Editing a Minibinder Against a Fibronectin Type-III Domain-Containing Protein

A phenylalanine on a target loop offered its aromatic ring to the binder, in a site otherwise built largely of loops bearing glycines, prolines, leucines, a tyrosine and an arginine. The target was a fibronectin type-III domain-containing protein from Micromonosporaceae, possibly just one domain of it, and the binder was an 80-residue miniprotein. All structures and binding outcomes described here came from computation, and none was measured.

Target sequence: MTEPVAHAAGQAGRQAAVQAVLEVRESTSTSVRLIWSEAAPRSEYEVDVDGKTIARTTATRARLIGLRPDRKYQVTIRSTAGYAARALAQSAPAGRPAANSWFVLKNSLTGGAADLYAARTANGTPLTLGSADGGSQQQWKLVPAGNDSFSLQSRATGKCVVPLGGNPVAGAPLVQGDCAAAGSERWKLFATDHGFSLRTSGGDLTAGVGEQRFGTARLLVLQRPEQARHQSWTAVPG

Starting binder: MITAEEFVREFLEEYADEGIDARSFREYFERHRDDFRVRRLDENSMLLIDENGEELFVYLSEDGFLALRVRGKWLLFEGP

The predicted pose of the binder on its target:
């Protein structure tokens, strides 16, 4: 946070004390970056979170990962040279949209918006990545569906995002279909380092950017989760 | 008798210049209807099952989109 300050100790031990500084930066919903002042050359540091040592390092920086969103963590960096630095780390909120609110669903890797291809209205119209254009075909709503799950509904058509063919398998294109139809998919949201993922109700498949194009745009498809940035999304209020 | 894979390959070859979509698929399928057992899944989807039991999933949208799945591979065509 502030500059390190060296200042004199008391009379008997009259040594300039290096003030221990721990900065918390670059907070996301699941991580923070820690940067601390060096105690002495070749020092080893313990990284404590909420009183539990979670890592040891000789570095003066670390990325604390695996945090829950919107939580406070007490971080202490302790060195073998008697140095200790302490800060409060705050993870960011999850960044997911409120239920029943319209939003643009932006891909965390590409910045593109989830889009109903060519603004078509029929069942089976694929979802693709498009440049954000403000159109209702790029606006979505989470409609509660029980058990902390949601239907993902189009503003343009009122239809829901479902896997083509009605069976959620890896590689299946995502398309619009009737929200109440047998086999319609319910989605669960899980925090990621760059937003949230949209998982099938079983949690074993996620919405991501496929390699195949439809027209000039990339398809959105179900995939096995691999913590890839293209499988992460943010919601921008519509 | 033609397999599901051969049917798809020949369809794509025959209609490469004319355009591959729901309409051209319907035209080609009508000429080969007797080669398959047909199971309708809903108003837009069907399975074509060849003599060996191999399945071709077919989706035909009203807007002309065509989706085919055979041997776990998806082929999607945007139509006109």
């Amino acid at each position: 946070m502030t500059e390190p300050v060296a200042h004199a100790a008391g009379q008997a031990g009259r040594q300039a004390a290096v003030q221990a500084v721990l900065e918390v930066r670059e907070s996301t919903s699941t991580s923070v970056r820690l940067i601390w002042s060096e105690a002495a050359p070749r020092s080893e540091y313990e990284v404590d979170v909420d009183g539990k040592t979670i890592a040891r390092t000789t570095a003066t920086r670390a990325r604390l990962i695996g945090l829950r969103p919107d939580r406070k963590y007490q971080v202490t960096i302790r060195s073998t040279a008697g140095y200790a630095a302490r800060a409060l780390a705050q993870s960011a909120p999850a960044g997911r949209p409120a239920a029943n609110s319209w939003f643009v669903l932006k891909n965390s890797l590409t910045g593109g918006a989830a889009d109903l291809y060519a603004a078509r209205t029929a069942n089976g119209t694929p979802l693709t990545l498009g440049s954000a254009d403000g159109g209702s075909q790029q606006q979505w709503k989470l409609v509660p569906a029980g058990n902390d799950s949601f239907s993902l509904q189009s503003r343009a058509t009122g239809k829901c995002v479902v896997p083509l063919g009605g069976n959620p398998v890896a590689g299946a294109p995502l398309v619009q279909g009737d929200c109440a139809a047998a086999g319609s998919e319910r989605w669960k949201l899980f925090a990621t380092d760059h937003g949230f993922s949209l998982r099938t109700s079983g949690g074993d498949l996620t919405a991501g950017v496929g390699e195949q194009r439809f027209g000039t745009a990339r398809l959105l498809v179900l995939q096995r989760p691999e913590q890839a940035r293209h499988q992460s999304w943010t919601a921008v209020p519509g | 008798m033609i397999t599901a894979e051969e049917f798809v390959r020949e369809f794509l070859e025959e209609y490469a210049d004319e355009g591959i979509d729901a309409r051209s698929f319907r035209e080609y399928f009508e000429r080969h209807r007797d080669d398959f057992r047909v199971r309708r899944l809903d108003e837009n989807s069907m399975l074509l099952i060849d003599e060996n039991g191999e399945e071709l999933f077919v989706y035909l949208s009203e807007d002309g989109f065509l989706a085919l799945r055979v041997r776990g591979k998806w082929l999607l065509f945007e139509g006109p």

The binder initially met the site through Phe57 and Tyr59 on strand 3, Phe65 on strand 4, Trp74 and Leu76 on strand 5, and the loop residues Asp63 and Glu78. Each candidate was compared with the parent sequence, meaning the best design up to that point. Below, residues numbered up to 80 belong to the binder, and those above 100 to the target.

1. The first candidate combined Ser61Leu on strand 3 with Ala67Pro on strand 4. The serine had grazed target Asn123, and the alanine Leu164. It ranked worse, with no reliable binding pose, and was dropped. Proline lacks the backbone NH that strands use to pair, so it may have disturbed the sheet, although the leucine could also have contributed.

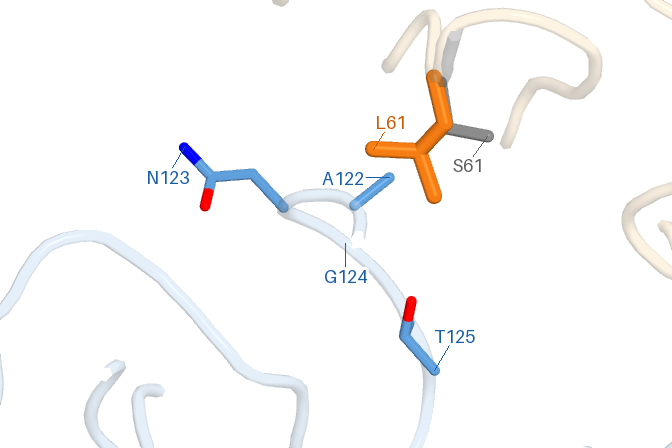
Ser61Leu on the parent's pose near target Asn123 and Gly124, with the old side chain gray, the new one orange and target residues blue. Here and below, any dashes link polar atoms that lie close in one sampled model; the text counts only contacts that most of the models share.

2. Tyr59Leu came with Phe77Val. Tyr59 had hydrogen-bonded to the backbone of target Asn123 and Gly124 and rested against Gly124 and Leu164, while Phe77, on strand 5, only brushed Phe214. The pair ranked worse than the parent sequence and could not be placed with confidence. Leucine has no hydroxyl to offer the target backbone, a plausible cost.

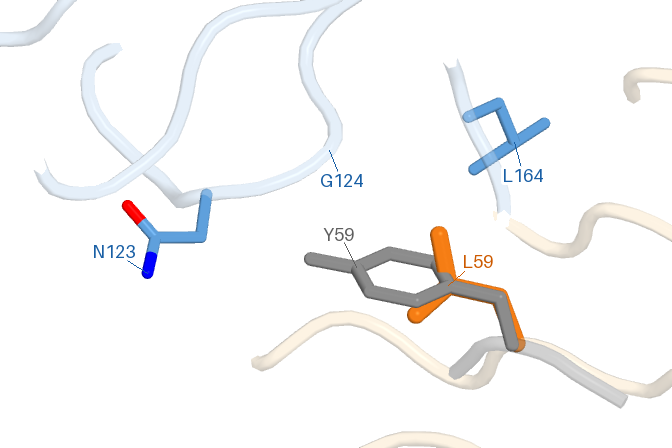
Tyr59Leu beside target Asn123, Gly124 and Leu164.

3. Phe65Val and Trp74Ile replaced two aromatics with smaller, branched side chains. Phe65 had lain against target Arg120, Gly124, Thr125, Pro126 and Phe214, and Trp74 had covered Leu164, Ala172 and Pro173. The ranking worsened, and the pose became uncertain. The smaller residues probably could not span these surfaces, though their separate effects were unknown.

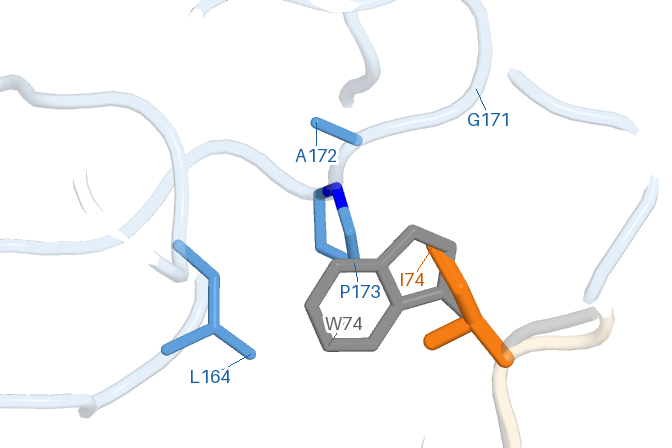
Trp74Ile overlaid on the parent's pose, with target Leu164, Ala172 and Pro173.

4. Phe29Leu altered helix 2, which had no consistent contact with the target, and Phe77Tyr added a hydroxyl to the ring that skimmed Phe214. This candidate ranked better and became the parent sequence. Leu29 stayed off the interface and Tyr77 still only skimmed Phe214, so their contacts did not explain the gain.

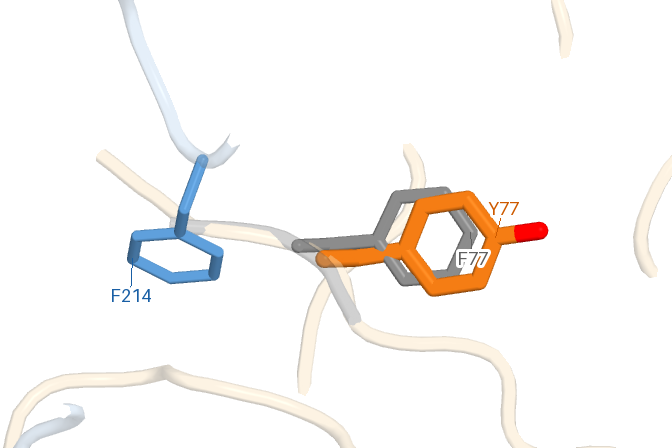
Phe77Tyr next to target Phe214.

5. Arg69Ile, on strand 4, was paired with Glu78Gly. Arg69 had lightly touched target Val169. Glu78 had hydrogen-bonded to Tyr117, leaned on Tyr117 and Phe214, and in this parent formed a salt bridge with Arg120. The result ranked far worse, without a dependable pose. Glycine left no side chain to meet the two rings and may have loosened the binder's tail.

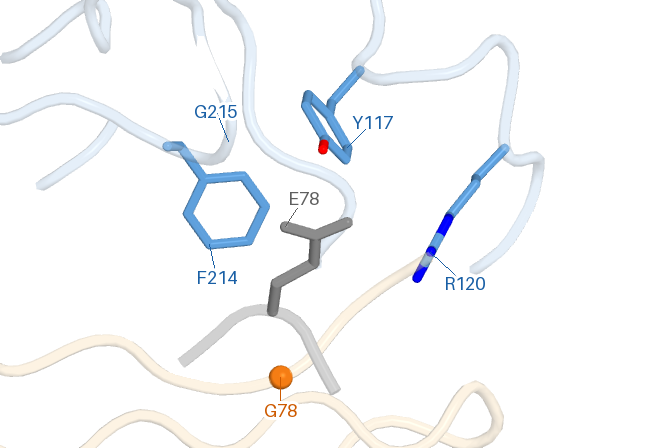
Glu78Gly on the parent's pose, facing target Tyr117, Arg120 and Phe214.

6. Arg39Glu, Leu76Arg and Glu78Pro were made together. Arg39 sat on strand 1, off the interface; Leu76 nestled against target Pro173, Phe214 and Leu219; and Glu78 engaged Tyr117, Arg120 and Phe214. The candidate ranked far worse, and its placement was unresolved. Burying a charge among the leucine's nonpolar neighbours was likely costly, but the edits could not be separated.

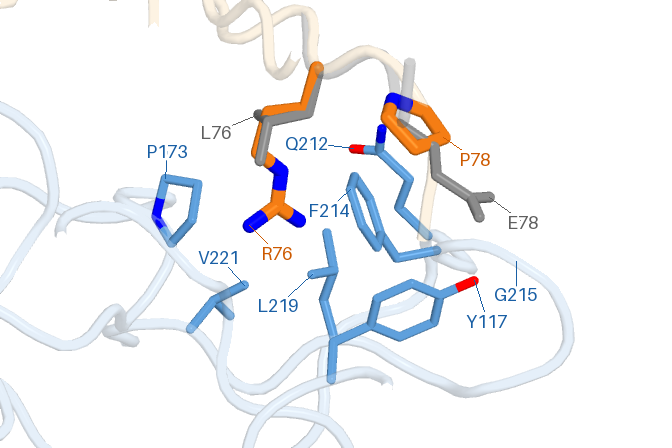
Leu76Arg and Glu78Pro overlaid on the parent's pose, near target Tyr117, Pro173, Phe214 and Leu219.

7. Glu18Val changed a helix 1 residue with no regular target contact, and Phe57Tyr changed the ring lying over target Gly165. The ranking stayed about level, so the parent sequence was retained. Val18 remained off the interface and Tyr57 covered the same glycine, suggesting that either ring could serve there.

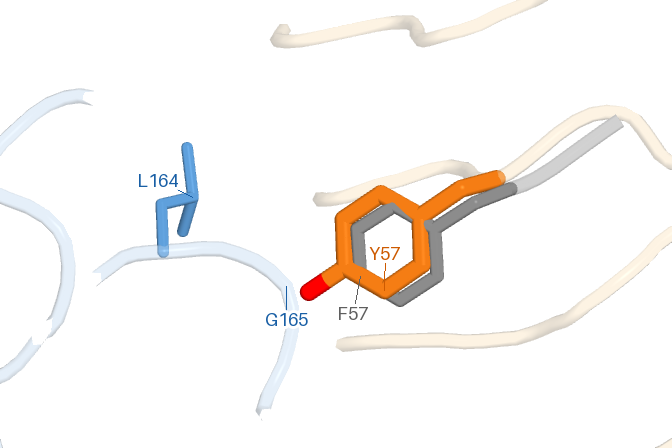
Phe57Tyr beside target Leu164 and Gly165.

8. Phe65Gln accompanied Tyr77Trp. Phe65 had pressed against target Arg120, Gly124, Thr125 and Phe214, whereas Tyr77 had only a glancing contact with Phe214. These edits ranked worse and yielded no trustworthy pose. Like valine earlier, glutamine lacked the broad, flat face that this surface seemed to suit, though the bulkier tryptophan may have mattered too.

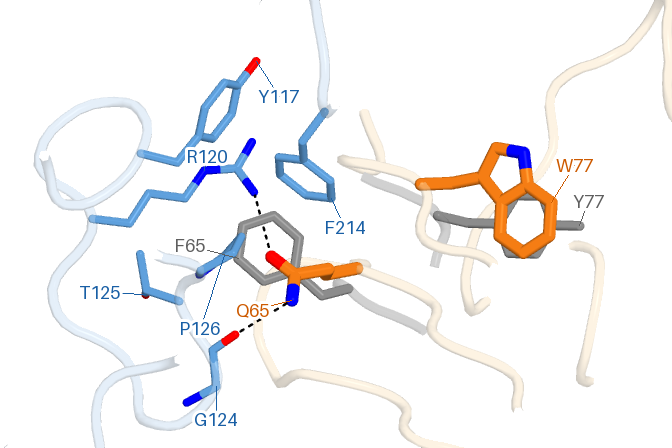
Phe65Gln and Tyr77Trp with target Arg120, Gly124, Thr125 and Phe214.

9. Leu76Trp, Glu78Lys and Pro80Glu reworked the binder's C-terminal end. Leu76 had contacted target Pro173, Phe214 and Leu219, Glu78 had met Tyr117, Phe214 and Arg120, and the backbone of Pro80 had hydrogen-bonded to Arg120. The candidate ranked far worse, with no settled binding mode. Lysine may have repelled Arg120, and tryptophan may have been too wide for the leucine's place.

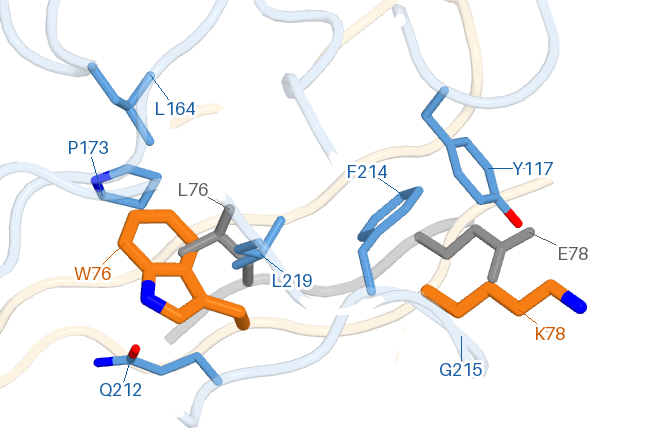
Leu76Trp and Glu78Lys among target Tyr117, Pro173, Phe214 and Leu219.

10. Leu76Val shortened the side chain meeting target Pro173, Phe214 and Leu219, while Pro80Trp replaced the terminal residue whose backbone bonded to Arg120. Together they ranked worse, and no convincing pose emerged. Valine may have fallen short of the nonpolar patch, but the tryptophan's share was unknown.

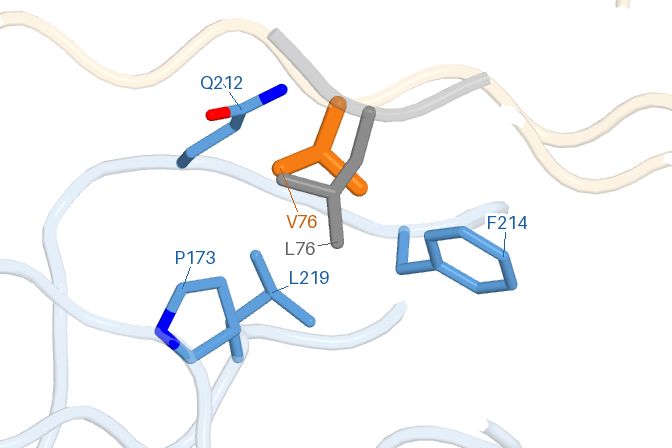
Leu76Val facing target Pro173, Phe214 and Leu219.

11. This candidate carried Phe57Leu, Asp63Asn and Leu76Met. Phe57 had covered target Gly165, Asp63 had lightly touched Arg120 and Ala122, and Leu76 had occupied its nonpolar patch. It ranked far worse and could not be positioned reliably. Losing a flat ring, removing a negative charge near Arg120 and adding a more flexible side chain were all possible causes.

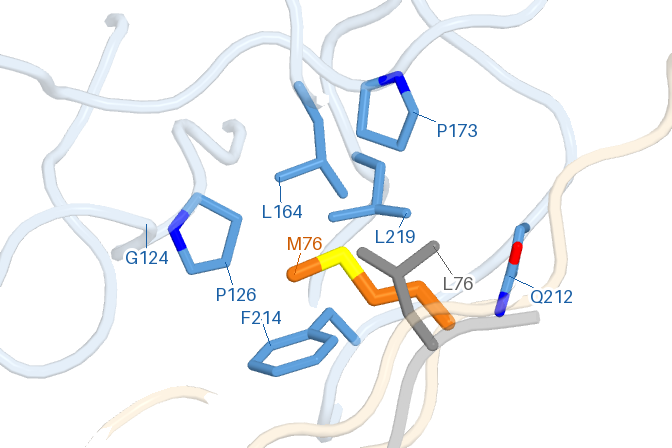
Leu76Met with target Pro126, Leu164, Pro173, Phe214 and Leu219.

12. Ala67Leu enlarged a residue that just reached target Leu164, and Leu76Ile rearranged the side chain against Pro173, Phe214 and Leu219. Although both edits were nonpolar, the ranking was far worse and the pose doubtful. Leu67 may have crowded the interface, or isoleucine's branch near the backbone may have fitted poorly.

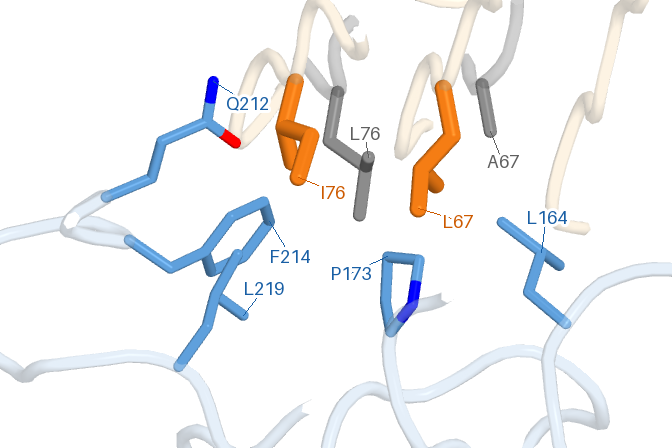
Ala67Leu and Leu76Ile near target Leu164, Pro173, Phe214 and Leu219.

13. Tyr59Trp was combined with Tyr77Met. In this parent, Tyr59 bonded to the backbone of target Asn123 and lay against Gly124 and Leu164, while Tyr77 grazed Phe214. The pair ranked far worse, lacking a credible pose. Tryptophan, like leucine, could not supply tyrosine's hydroxyl. However, both candidates that changed Tyr59 also removed the ring at 77, leaving the cause open.

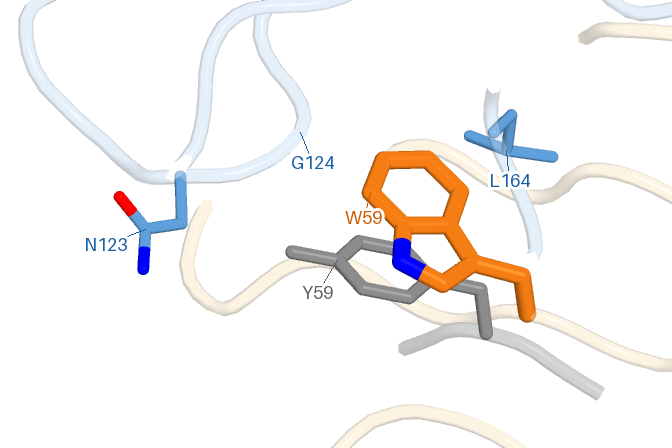
Tyr59Trp beside target Asn123, Gly124 and Leu164.

14. Glu10Arg reversed a charge on helix 1, off the interface, and Leu76Tyr replaced the leucine against target Pro173, Phe214 and Leu219. The candidate ranked far better and became the parent sequence. Tyr76 kept those contacts, reached Pro126 and Leu164, and hydrogen-bonded to the backbone of Gly124, while its own backbone bonded to Gln212. Binder Asp63 also settled against Arg120, and Phe65 against Tyr117. Arg10 made no lasting contact, so tyrosine was the likelier cause, though it was not tested alone. A slim ring tipped with a hydroxyl could apparently both fill the patch and reach the backbone beyond, a combination the earlier replacements lacked.

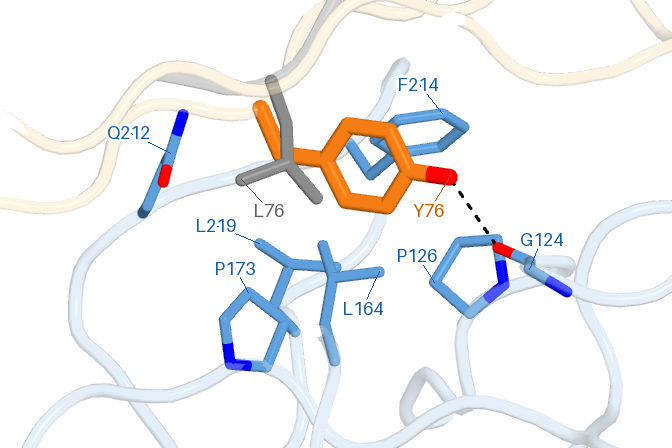
Leu76Tyr among target Gly124, Pro126, Leu164, Pro173, Gln212 and Phe214.

15. Leu75Met changed a strand 5 residue that brushed target Gln212, and Tyr76Glu replaced the ring that spanned the nonpolar patch and bonded to Gly124. This ranked far worse, with no secure pose, and was discarded. As with arginine, a charge probably suited these surroundings poorly.

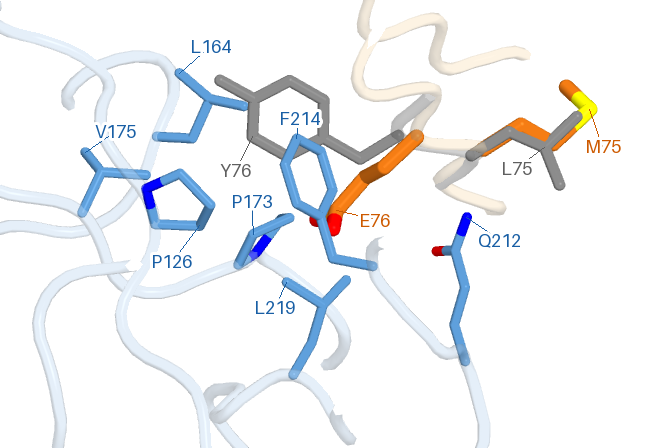
Leu75Met and Tyr76Glu on the parent's pose, near target Pro173, Gln212 and Phe214.

16. Arg39Glu and Asp42Ser, both on strand 1 and off the interface, joined Glu78Pro. Glu78 had hydrogen-bonded to target Tyr117 and rested on Tyr117 and Phe214. The candidate ranked far worse and was not kept. Pro78 still met both rings but lost the hydrogen bond. Elsewhere, the Tyr59 bond to Asn123, the salt bridge between Asp63 and Arg120, and the Phe65 contact with Tyr117 disappeared. Trp74 gained contact with Val169 and a bond to the Ala170 backbone, and Tyr76 bonded to the Gly171 backbone. The binder seemed to have shifted, and the new contacts apparently did not compensate.

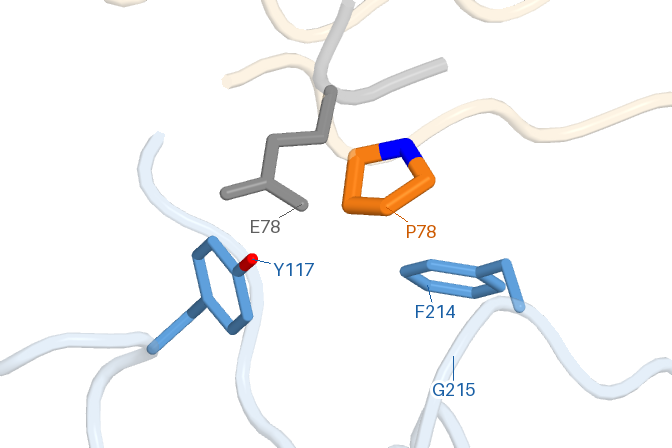
Glu78Pro with target Tyr117, Phe214 and Gly215.

17. Glu51Arg, in a loop off the interface, was combined with Phe57Tyr and Glu78Pro. Phe57 had lain over target Gly165, and Glu78 had touched Phe214 and bonded to Tyr117. The candidate ranked better, and all three edits were kept. Arg51 made no persistent contact, Tyr57 still covered Gly165, and Pro78 sat against Tyr117 and Phe214. Proline may have stiffened the tail while presenting a nonpolar ring to the aromatics, but no edit could be credited alone. Its tolerance here suggested that the previous setback involved the strand 1 edits.

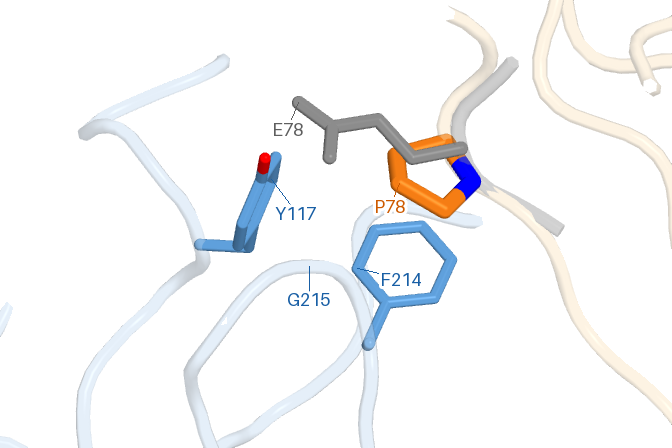
Glu78Pro against target Tyr117 and Phe214.

That last candidate was the best overall. It carried Glu10Arg, Phe29Leu, Glu51Arg, Phe57Tyr, Leu76Tyr, Phe77Tyr and Glu78Pro, ranked far better than the starting binder, and had a confidently predicted interface.

Final binder: MITAEEFVRRFLEEYADEGIDARSFREYLERHRDDFRVRRLDENSMLLIDRNGEELYVYLSEDGFLALRVRGKWLYYPGP

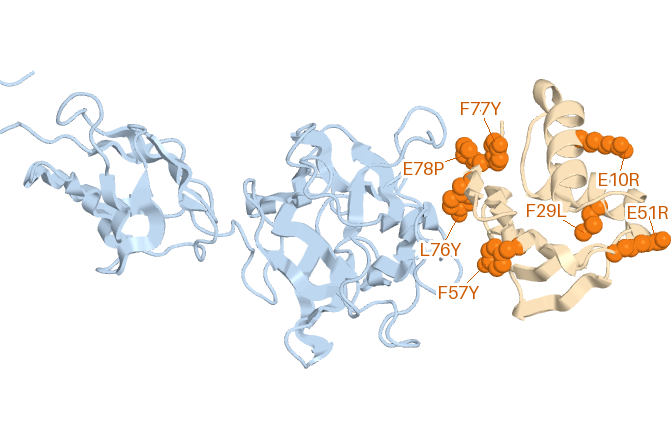
The final complex, with the target pale blue, the binder pale orange and side chains that differ from the start shown as orange spheres.

For this target, the predictions favored aromatic side chains across the binder's sheet. Tyrosine at 76 lay against target Pro126, Leu164, Pro173 and Phe214 while bonding to the Gly124 backbone, and tyrosine at 59 bonded to the Asn123 backbone. Phe65 covered Tyr117, Pro126 and Phe214, Trp74 covered Leu164 and Gly171 through Pro173, and either phenylalanine or tyrosine suited position 57 over Gly165. At the edge, Asp63 paired with Arg120, Glu62 touched Ala122, and position 78 accepted glutamate or, in some combinations, proline against Tyr117 and Phe214.

The predictions disfavored candidates that removed these aromatic rings, put a charge or tryptophan at 76, replaced Ala67 with proline or leucine, or placed glycine or lysine at 78. Because every candidate combined edits, these preferences remained inferences about predicted binding.